Side-chain changes in a minibinder against an Actinomycetaceae chemotaxis protein

The surface covered by the binder on this target, a chemotaxis protein from Actinomycetaceae (possibly a single domain of it), was a long, mostly helical face, rich in aliphatic side chains and dotted with aromatic and charged ones. The binder, 94 residues long, laid three helices against it. All structures and binding effects described here were computed, not observed in an experiment.

Target sequence: MISWDFGEVKKAQQDAASAQTTMQEITLNSPATGSEHQATLDEKVNKITHAVSVIAQILGFMQEGVDRADKAFREIDDKNKADIVASVRYLTASRKKPK

Starting binder: NPNLFLKNLVRKVRAKLKALEDEFDDDDDDDEIEELKKEFKKLIKKMKKKLDKIEKNPGDAIRTIAEMIKLTPEQLKPLLKILEKEEEKAKKKQ

Here is the predicted structure of the unmutated complex.
Amino acid sequence: MISWDFGEVKKAQQDAASAQTTMQEITLNSPATGSEHQATLDEKVNKITHAVSVIAQILGFMQEGVDRADKAFREIDDKNKADIVASVRYLTASRKKPK
Amino acid sequence: NPNLFLKNLVRKVRAKLKALEDEFDDDDDDDEIEELKKEFKKLIKKMKKKLDKIEKNPGDAIRTIAEMIKLTPEQLKPLLKILEKEEEKAKKKQ
């Protein structure tokens, strides 16, 4: 439970951004077939497009959850550091806000 | 509390997966894209297993989440190819 790898978090955040871009580039179009089944094909393509959109929303939730958890862990980790040098650098850093 | 954020994440994702799964339980004549429905259900099942893993192993949650994020778009690419085949079939039935 205590292993929170900030490098893995950054990688996950980058993968989430890449995945969102990939999902947005997915374009599903019903081809014009001239078939009497055109309306049914259109409806099926719309269902799949909606399902892809829901998956993209899920990836967005996961990215937000990772971001919020990372922020919480960073606050705890900063408090638990025993190294006064790190604490002094934090106090003297030009860190504008982690609010 | 990081565990609270993970619990909220899992709950929200489960709700979305359930809603999506219910959309595919619709009983209509979907023979033309039945393969697509099967592949979406497989993806949903895999995502549910990852959520279970997060709940059982919160210490590995970030790695499990990264796996979900990284693999999901890759698993959608074969579905797009299946859709292309179904569209080609619809053209030839004409």

Each design was made from the template, meaning the best binder so far, and compared with it. Changes always refer to binder residues.

F24G with L80G was predicted to be harmless. F24, in helix 1, had rested on target I48 and A51, and L80, in helix 3, on target I26 and L28. Neither glycine kept a steady contact, which suggested that these hydrophobic contacts were dispensable here. The starting binder remained the template.

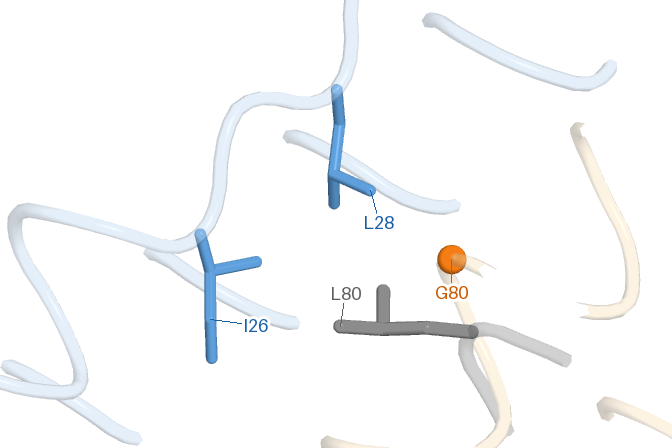
L80G beside target I26 and L28, with the old side chain in gray, the new one in orange and target residues in blue. Dashes in these pictures mark polar contacts in a single prediction; the discussion ignores those that don't recur across predictions.

L9I and V13L, a turn apart in helix 1, were predicted to impair binding. L9 had lain against target F61 and M62, and V13 against target I58. The model could not place the variant with confidence. Since both changes preserved hydrophobicity, side-chain shape probably mattered at one or both sites.

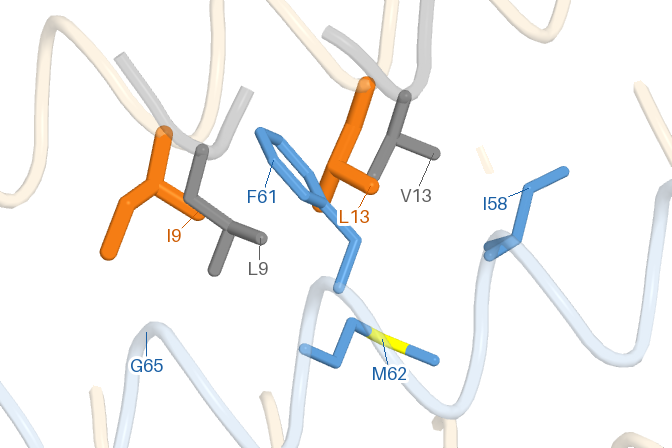
V13L and L9I with target I58, F61, M62 and G65.

With P2L and L83S, the binder was about as likely to bind, by the model, and neither change was kept. Leucine at the N-terminus retained proline's contact with target F73 and added A69. In helix 3, serine gave up leucine's contact with target V45 but stayed on L28 and hydrogen-bonded to the T27 backbone, perhaps a fair exchange.

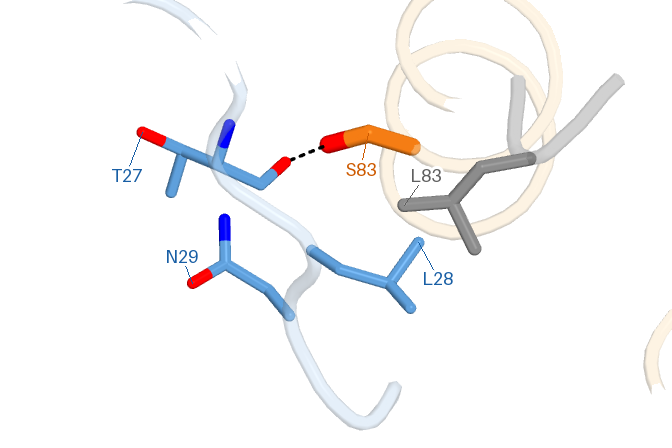
L83S with target T27, L28 and N29, the old binder laid onto the new pose.

The pair P2K and F5R was predicted to be harmful. P2 had touched target F73, and F5 target R68 and A69. No reliable pose emerged, so the cause was uncertain, but two added positive charges would plausibly suit neither this largely nonpolar patch nor its arginine.

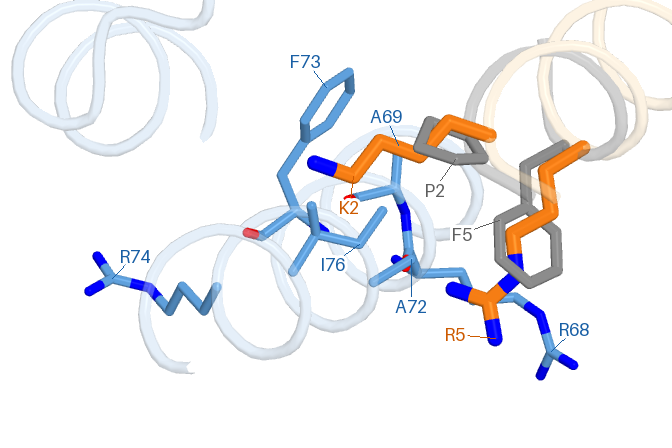
P2K and F5R with target R68, A69, A72, F73, R74 and I76, the variant laid onto the earlier pose.

L9M with K93L was predicted to improve binding greatly. Where leucine had met target F61 and M62, the unbranched, flexible methionine met M62 and G65, possibly using the room left by a glycine. At the end of helix 3, K93 had lacked a steady partner, whereas leucine settled against target H37. Either change could have supplied the gain, and both entered the template.

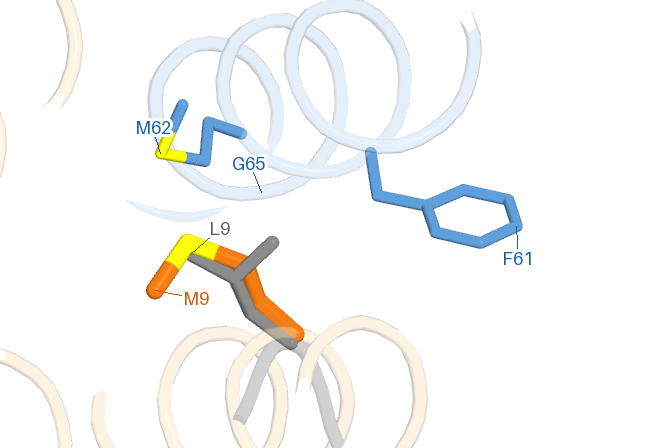
L9M with target F61, M62 and G65.

F5Y and I69R made the binder less likely to bind, by the model. Tyrosine kept target R68 and A72 but lost A69. In helix 3, I69 had sat among target A12, D15, A16, L59 and M62. Arginine kept A16 and L59 and hydrogen-bonded to target Q20, Q63 and the L59 backbone. Those bonds may not have repaid the cost of putting a charge in a mostly nonpolar site.

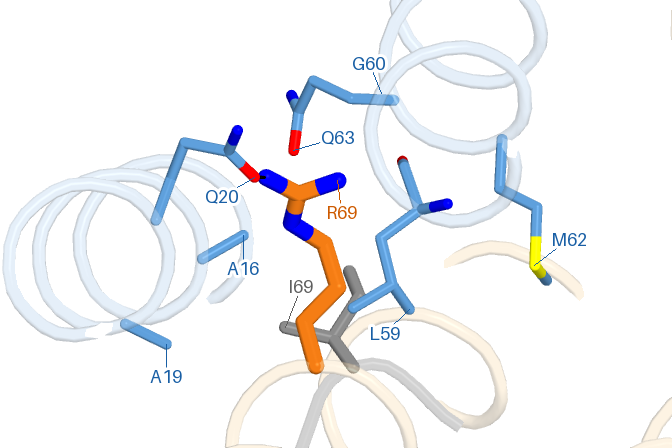
I69R with target A16, A19, Q20, L59, G60, M62 and Q63.

P2A combined with L80M was predicted to impair binding. In this template P2 lay on target A72, F73 and I76, while alanine reached only A69 and F73, and binder F5 also lost target A72. Methionine touched target I26 just as leucine had, so thinner packing at the N-terminus seemed the likelier cause.

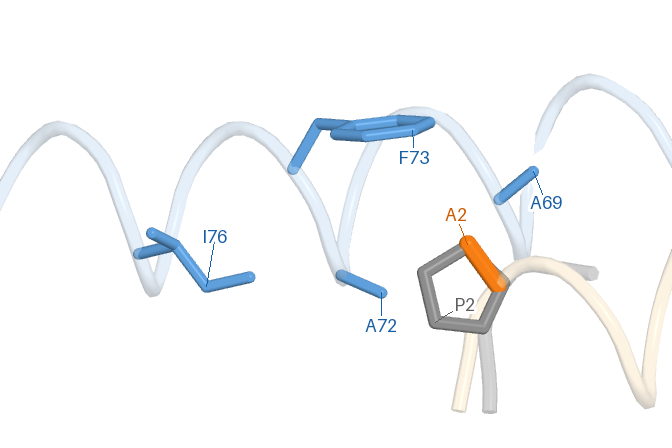
P2A with target A69, A72, F73 and I76.

Two loop changes, D30E and P58A, were predicted to be very harmful. D30 had formed a salt bridge with target K44, but the binder now adopted a different pose, in which glutamate only grazed target H37. Position 58 had no steady contact before or after, although removing its proline might have altered the loop leading into helix 3.

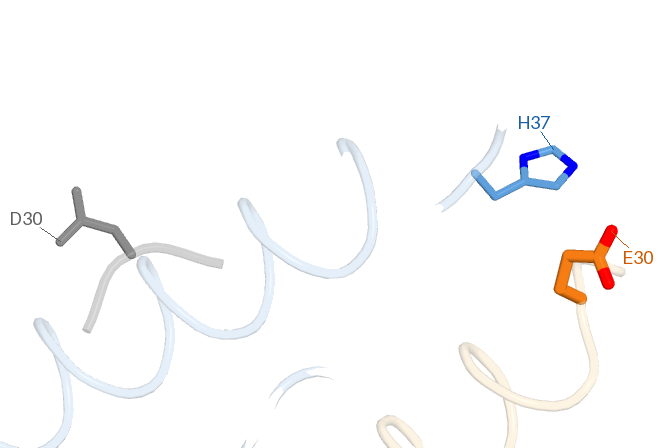
D30E with target H37, the old binder laid onto the new pose.

The design carrying G59Q and E87K was less likely to bind, by the model. G59, in a loop, had shared a backbone hydrogen bond with target S3, which glutamine scarcely reached. In helix 3, lysine kept glutamate's contact with target P31 and bonded to the N29 backbone. The lost loop bond or the charge reversal could have been responsible, and binder K12 also lost its salt bridge to target E64.

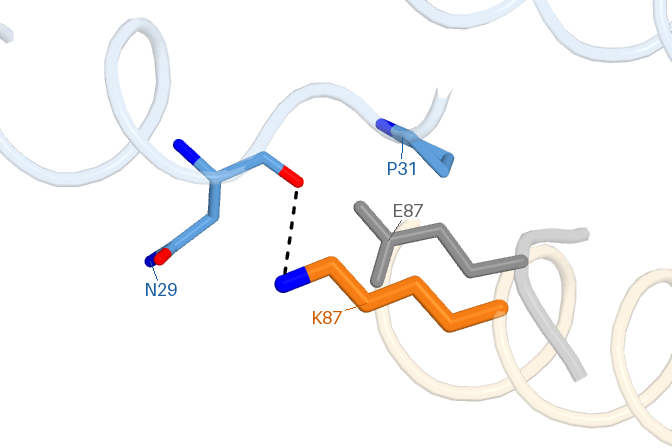
E87K with target N29 and P31.

Pairing L6V with E87K was predicted to be harmful. L6, early in helix 1, had spanned target W4 and A69, but the shorter valine met only I2. Valine also favors helices less than leucine does. This time K87 left target P31 and merely brushed L28, so both sites had given up packing.

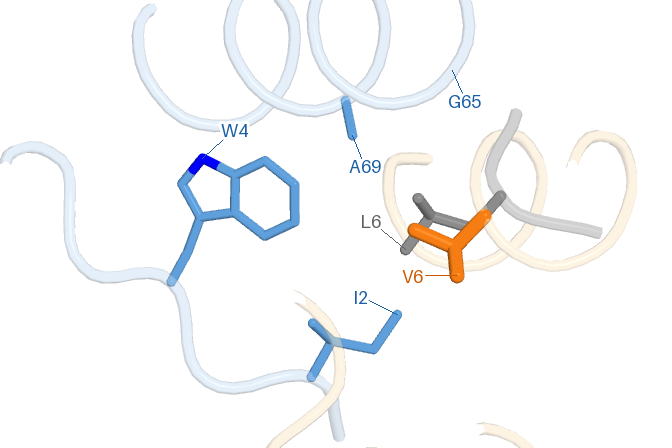
L6V with target I2, W4, G65 and A69.

V13F and E87F were predicted to impair binding severely. V13 had contacted target I58, and E87 target P31. The variant had no trustworthy pose from which to read new contacts, but a rigid aromatic ring may have been too bulky for either site.

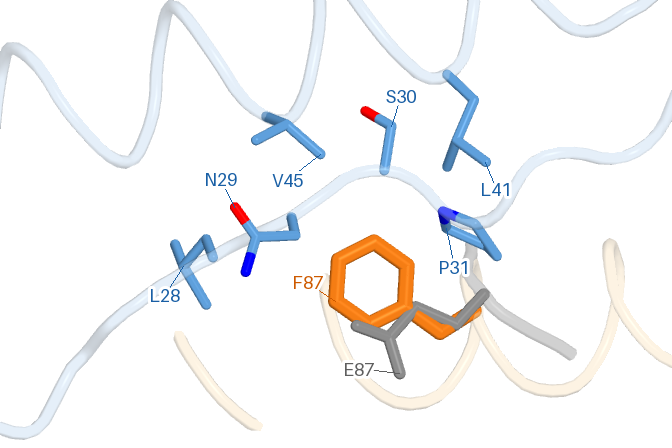
E87F with target L28, N29, S30, P31, L41 and V45.

L36M with Q94G was predicted to be harmless, and the template stayed as it was. Methionine in helix 2 took over leucine's hydrophobic contact with target I48. The terminal glutamine had hydrogen-bonded to the backbone of target T33, whereas glycine only skimmed S35, so that bond at the chain's end apparently counted for little.

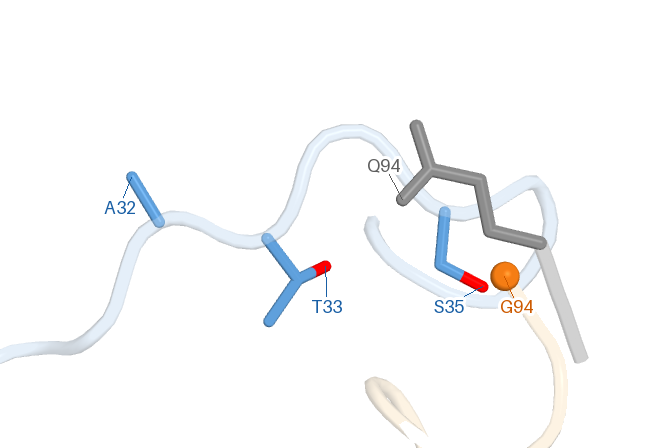
Q94G with target A32, T33 and S35.

L79T and E86H, both in helix 3, left predicted binding about the same and were not kept. L79 had made only glancing contact with target I48, and threonine had no steady partner. Histidine traded glutamate's salt bridge with target K44 for packing against L41. Added contacts from helix 1 to target A51, V54 and I55 may have helped balance the loss.

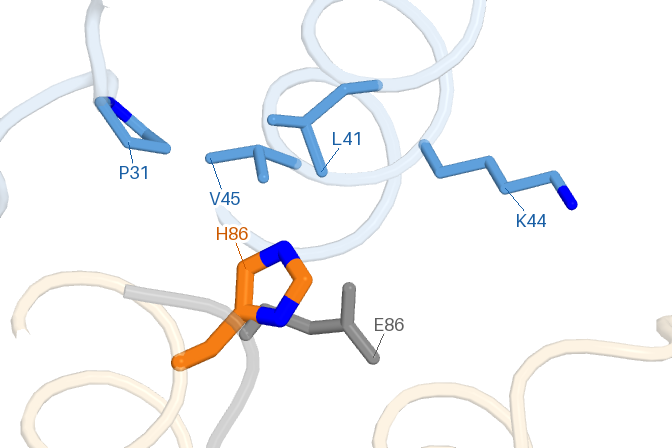
E86H with target P31, L41, K44 and V45.

V13I together with I62L was predicted to be helpful. Isoleucine kept valine's beta branch and, with one more carbon, extended from target I58 to F61 and M62. In helix 3, L62 held target W4, E8 and V9 as isoleucine had, but lost V66. Fuller packing at position 13 was the more obvious explanation, though neither change was tested alone. Both were carried forward.

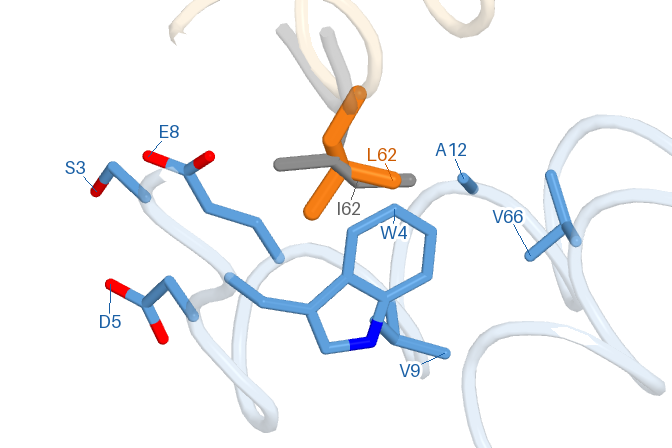
I62L with target S3, W4, D5, E8, V9, A12 and V66.

F5P and L83Y were predicted to be harmless and were not adopted. Proline, often tolerated in a helix's first turn, touched target R68 and A69 where phenylalanine had touched R68 and A72. Tyrosine kept leucine's contacts with target L28 and V45, lost K44 and hydrogen-bonded to the N29 backbone. Each site seemed to exchange one interaction for another.

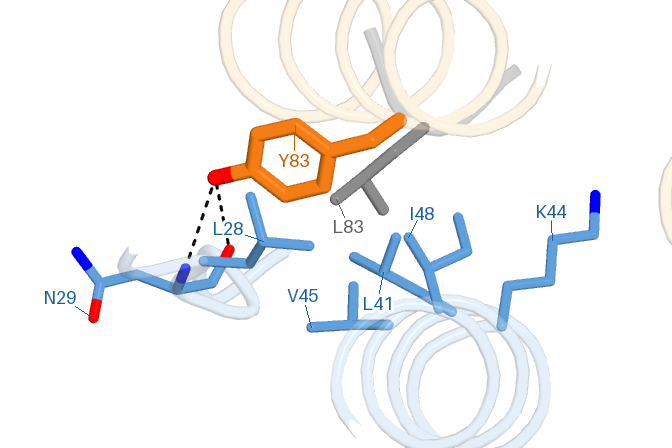
L83Y with target L28, N29, L41, K44, V45 and I48.

With L36N and L62M, binding was no more or less likely, by the model, so the template stood. L36 had lain against target K44, K47 and I48, none of which the polar asparagine held. Methionine at binder position 62 retained target W4, E8 and V9 and added V66. Either the effects offset each other or both were small.

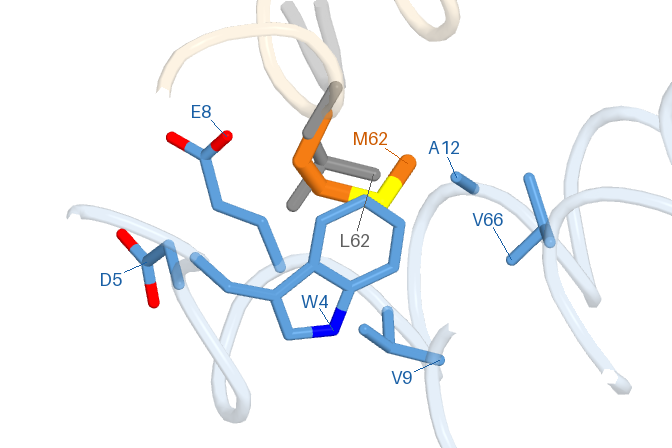
L62M with target W4, D5, E8, V9, A12 and V66.

Combining F5P with P73Y was predicted to improve binding, and both joined the template. P5 again exchanged target A72 for A69 while keeping R68. Within helix 3, P73 had touched only target A19, whereas tyrosine covered A19 and T22 and hydrogen-bonded to the A19 backbone. Removing a mid-helix proline may also have steadied the helix. The neutral result for F5P with L83Y pointed toward Y73, although L83Y could have masked a benefit from P5.

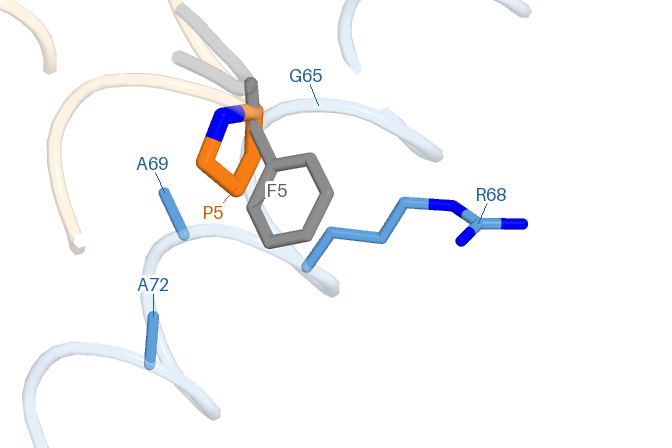
F5P with target G65, R68, A69 and A72.

D31P with E87K made the binder much less likely to bind, by the model. Loop position 31 had no steady contact in either form, but its neighbor E32 lost its hold on target T40 and K44, perhaps because proline reshaped the loop. K87 slipped off target P31, which glutamate had contacted, and hardly reached L28.

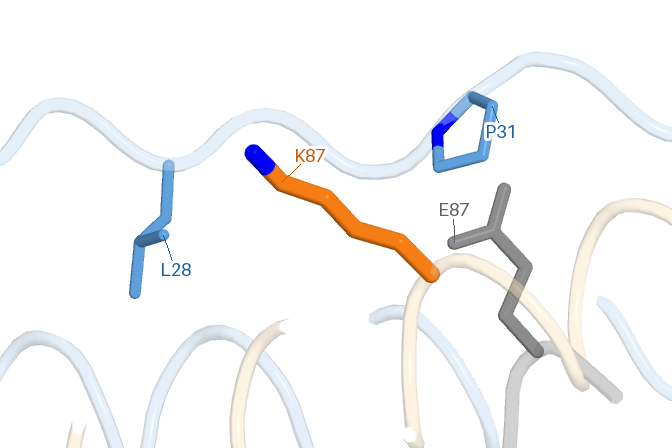
E87K with target L28 and P31.

K12R and F24Y, both in helix 1, were predicted to be harmless and were not retained. Arginine reproduced lysine's packing against target F61 and its salt bridge with E64. Tyrosine stayed on target K47, as phenylalanine had, and added a hydrogen bond to its backbone without evident benefit.

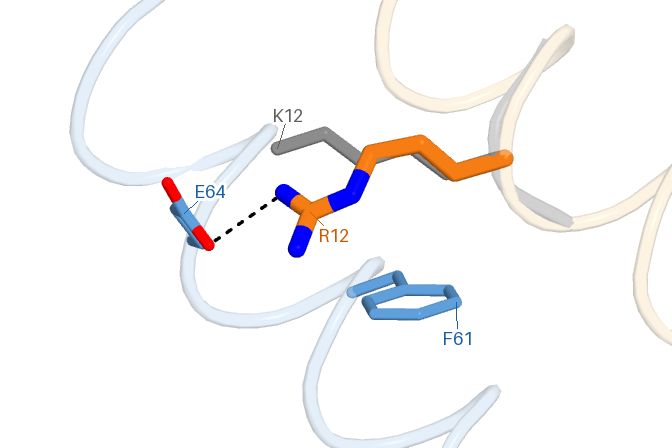
K12R with target F61 and E64.

The best design carried F5P, L9M, V13I, I62L, P73Y and K93L. By the model it was far more likely to bind than the starting binder, and its interface was predicted with confidence.

Final binder: NPNLPLKNMVRKIRAKLKALEDEFDDDDDDDEIEELKKEFKKLIKKMKKKLDKIEKNPGDALRTIAEMIKLTYEQLKPLLKILEKEEEKAKKLQ

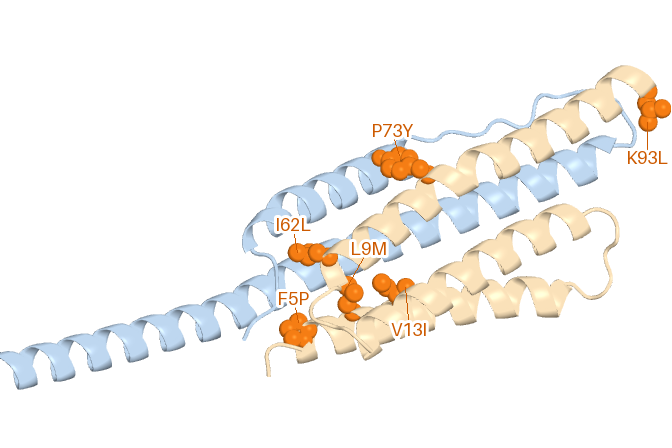
The whole final complex, with the target in pale blue, the binder in pale orange and side chains that differ from the start as orange spheres.

Overall, the predictions favored well-fitted hydrophobic side chains against target I58, F61, M62 and G65, with methionine at binder position 9 and isoleucine at 13, bordered by lysine or arginine at 12 to pair with target E64. They favored leucine at 6 and leucine or methionine at 62 around target W4, proline or leucine at 2 against target F73, and isoleucine at 69 over target A16. Further along helix 3, the preferred designs had tyrosine at 73 on target A19 and T22, glutamate at 87 on target P31 and leucine at 93 on target H37. Binder positions 24, 36, 79, 83, 86 and 94 were more forgiving.

The predictions disfavored positive charges at 2, 5 and 69, leucine or phenylalanine at 13, beta-branched residues at 6 and 9, and changes to the loops at 30–31 and 58–59. Every design that replaced E87 was also predicted to be less likely to bind. Because changes always came in pairs, each of these single-position preferences remained an inference.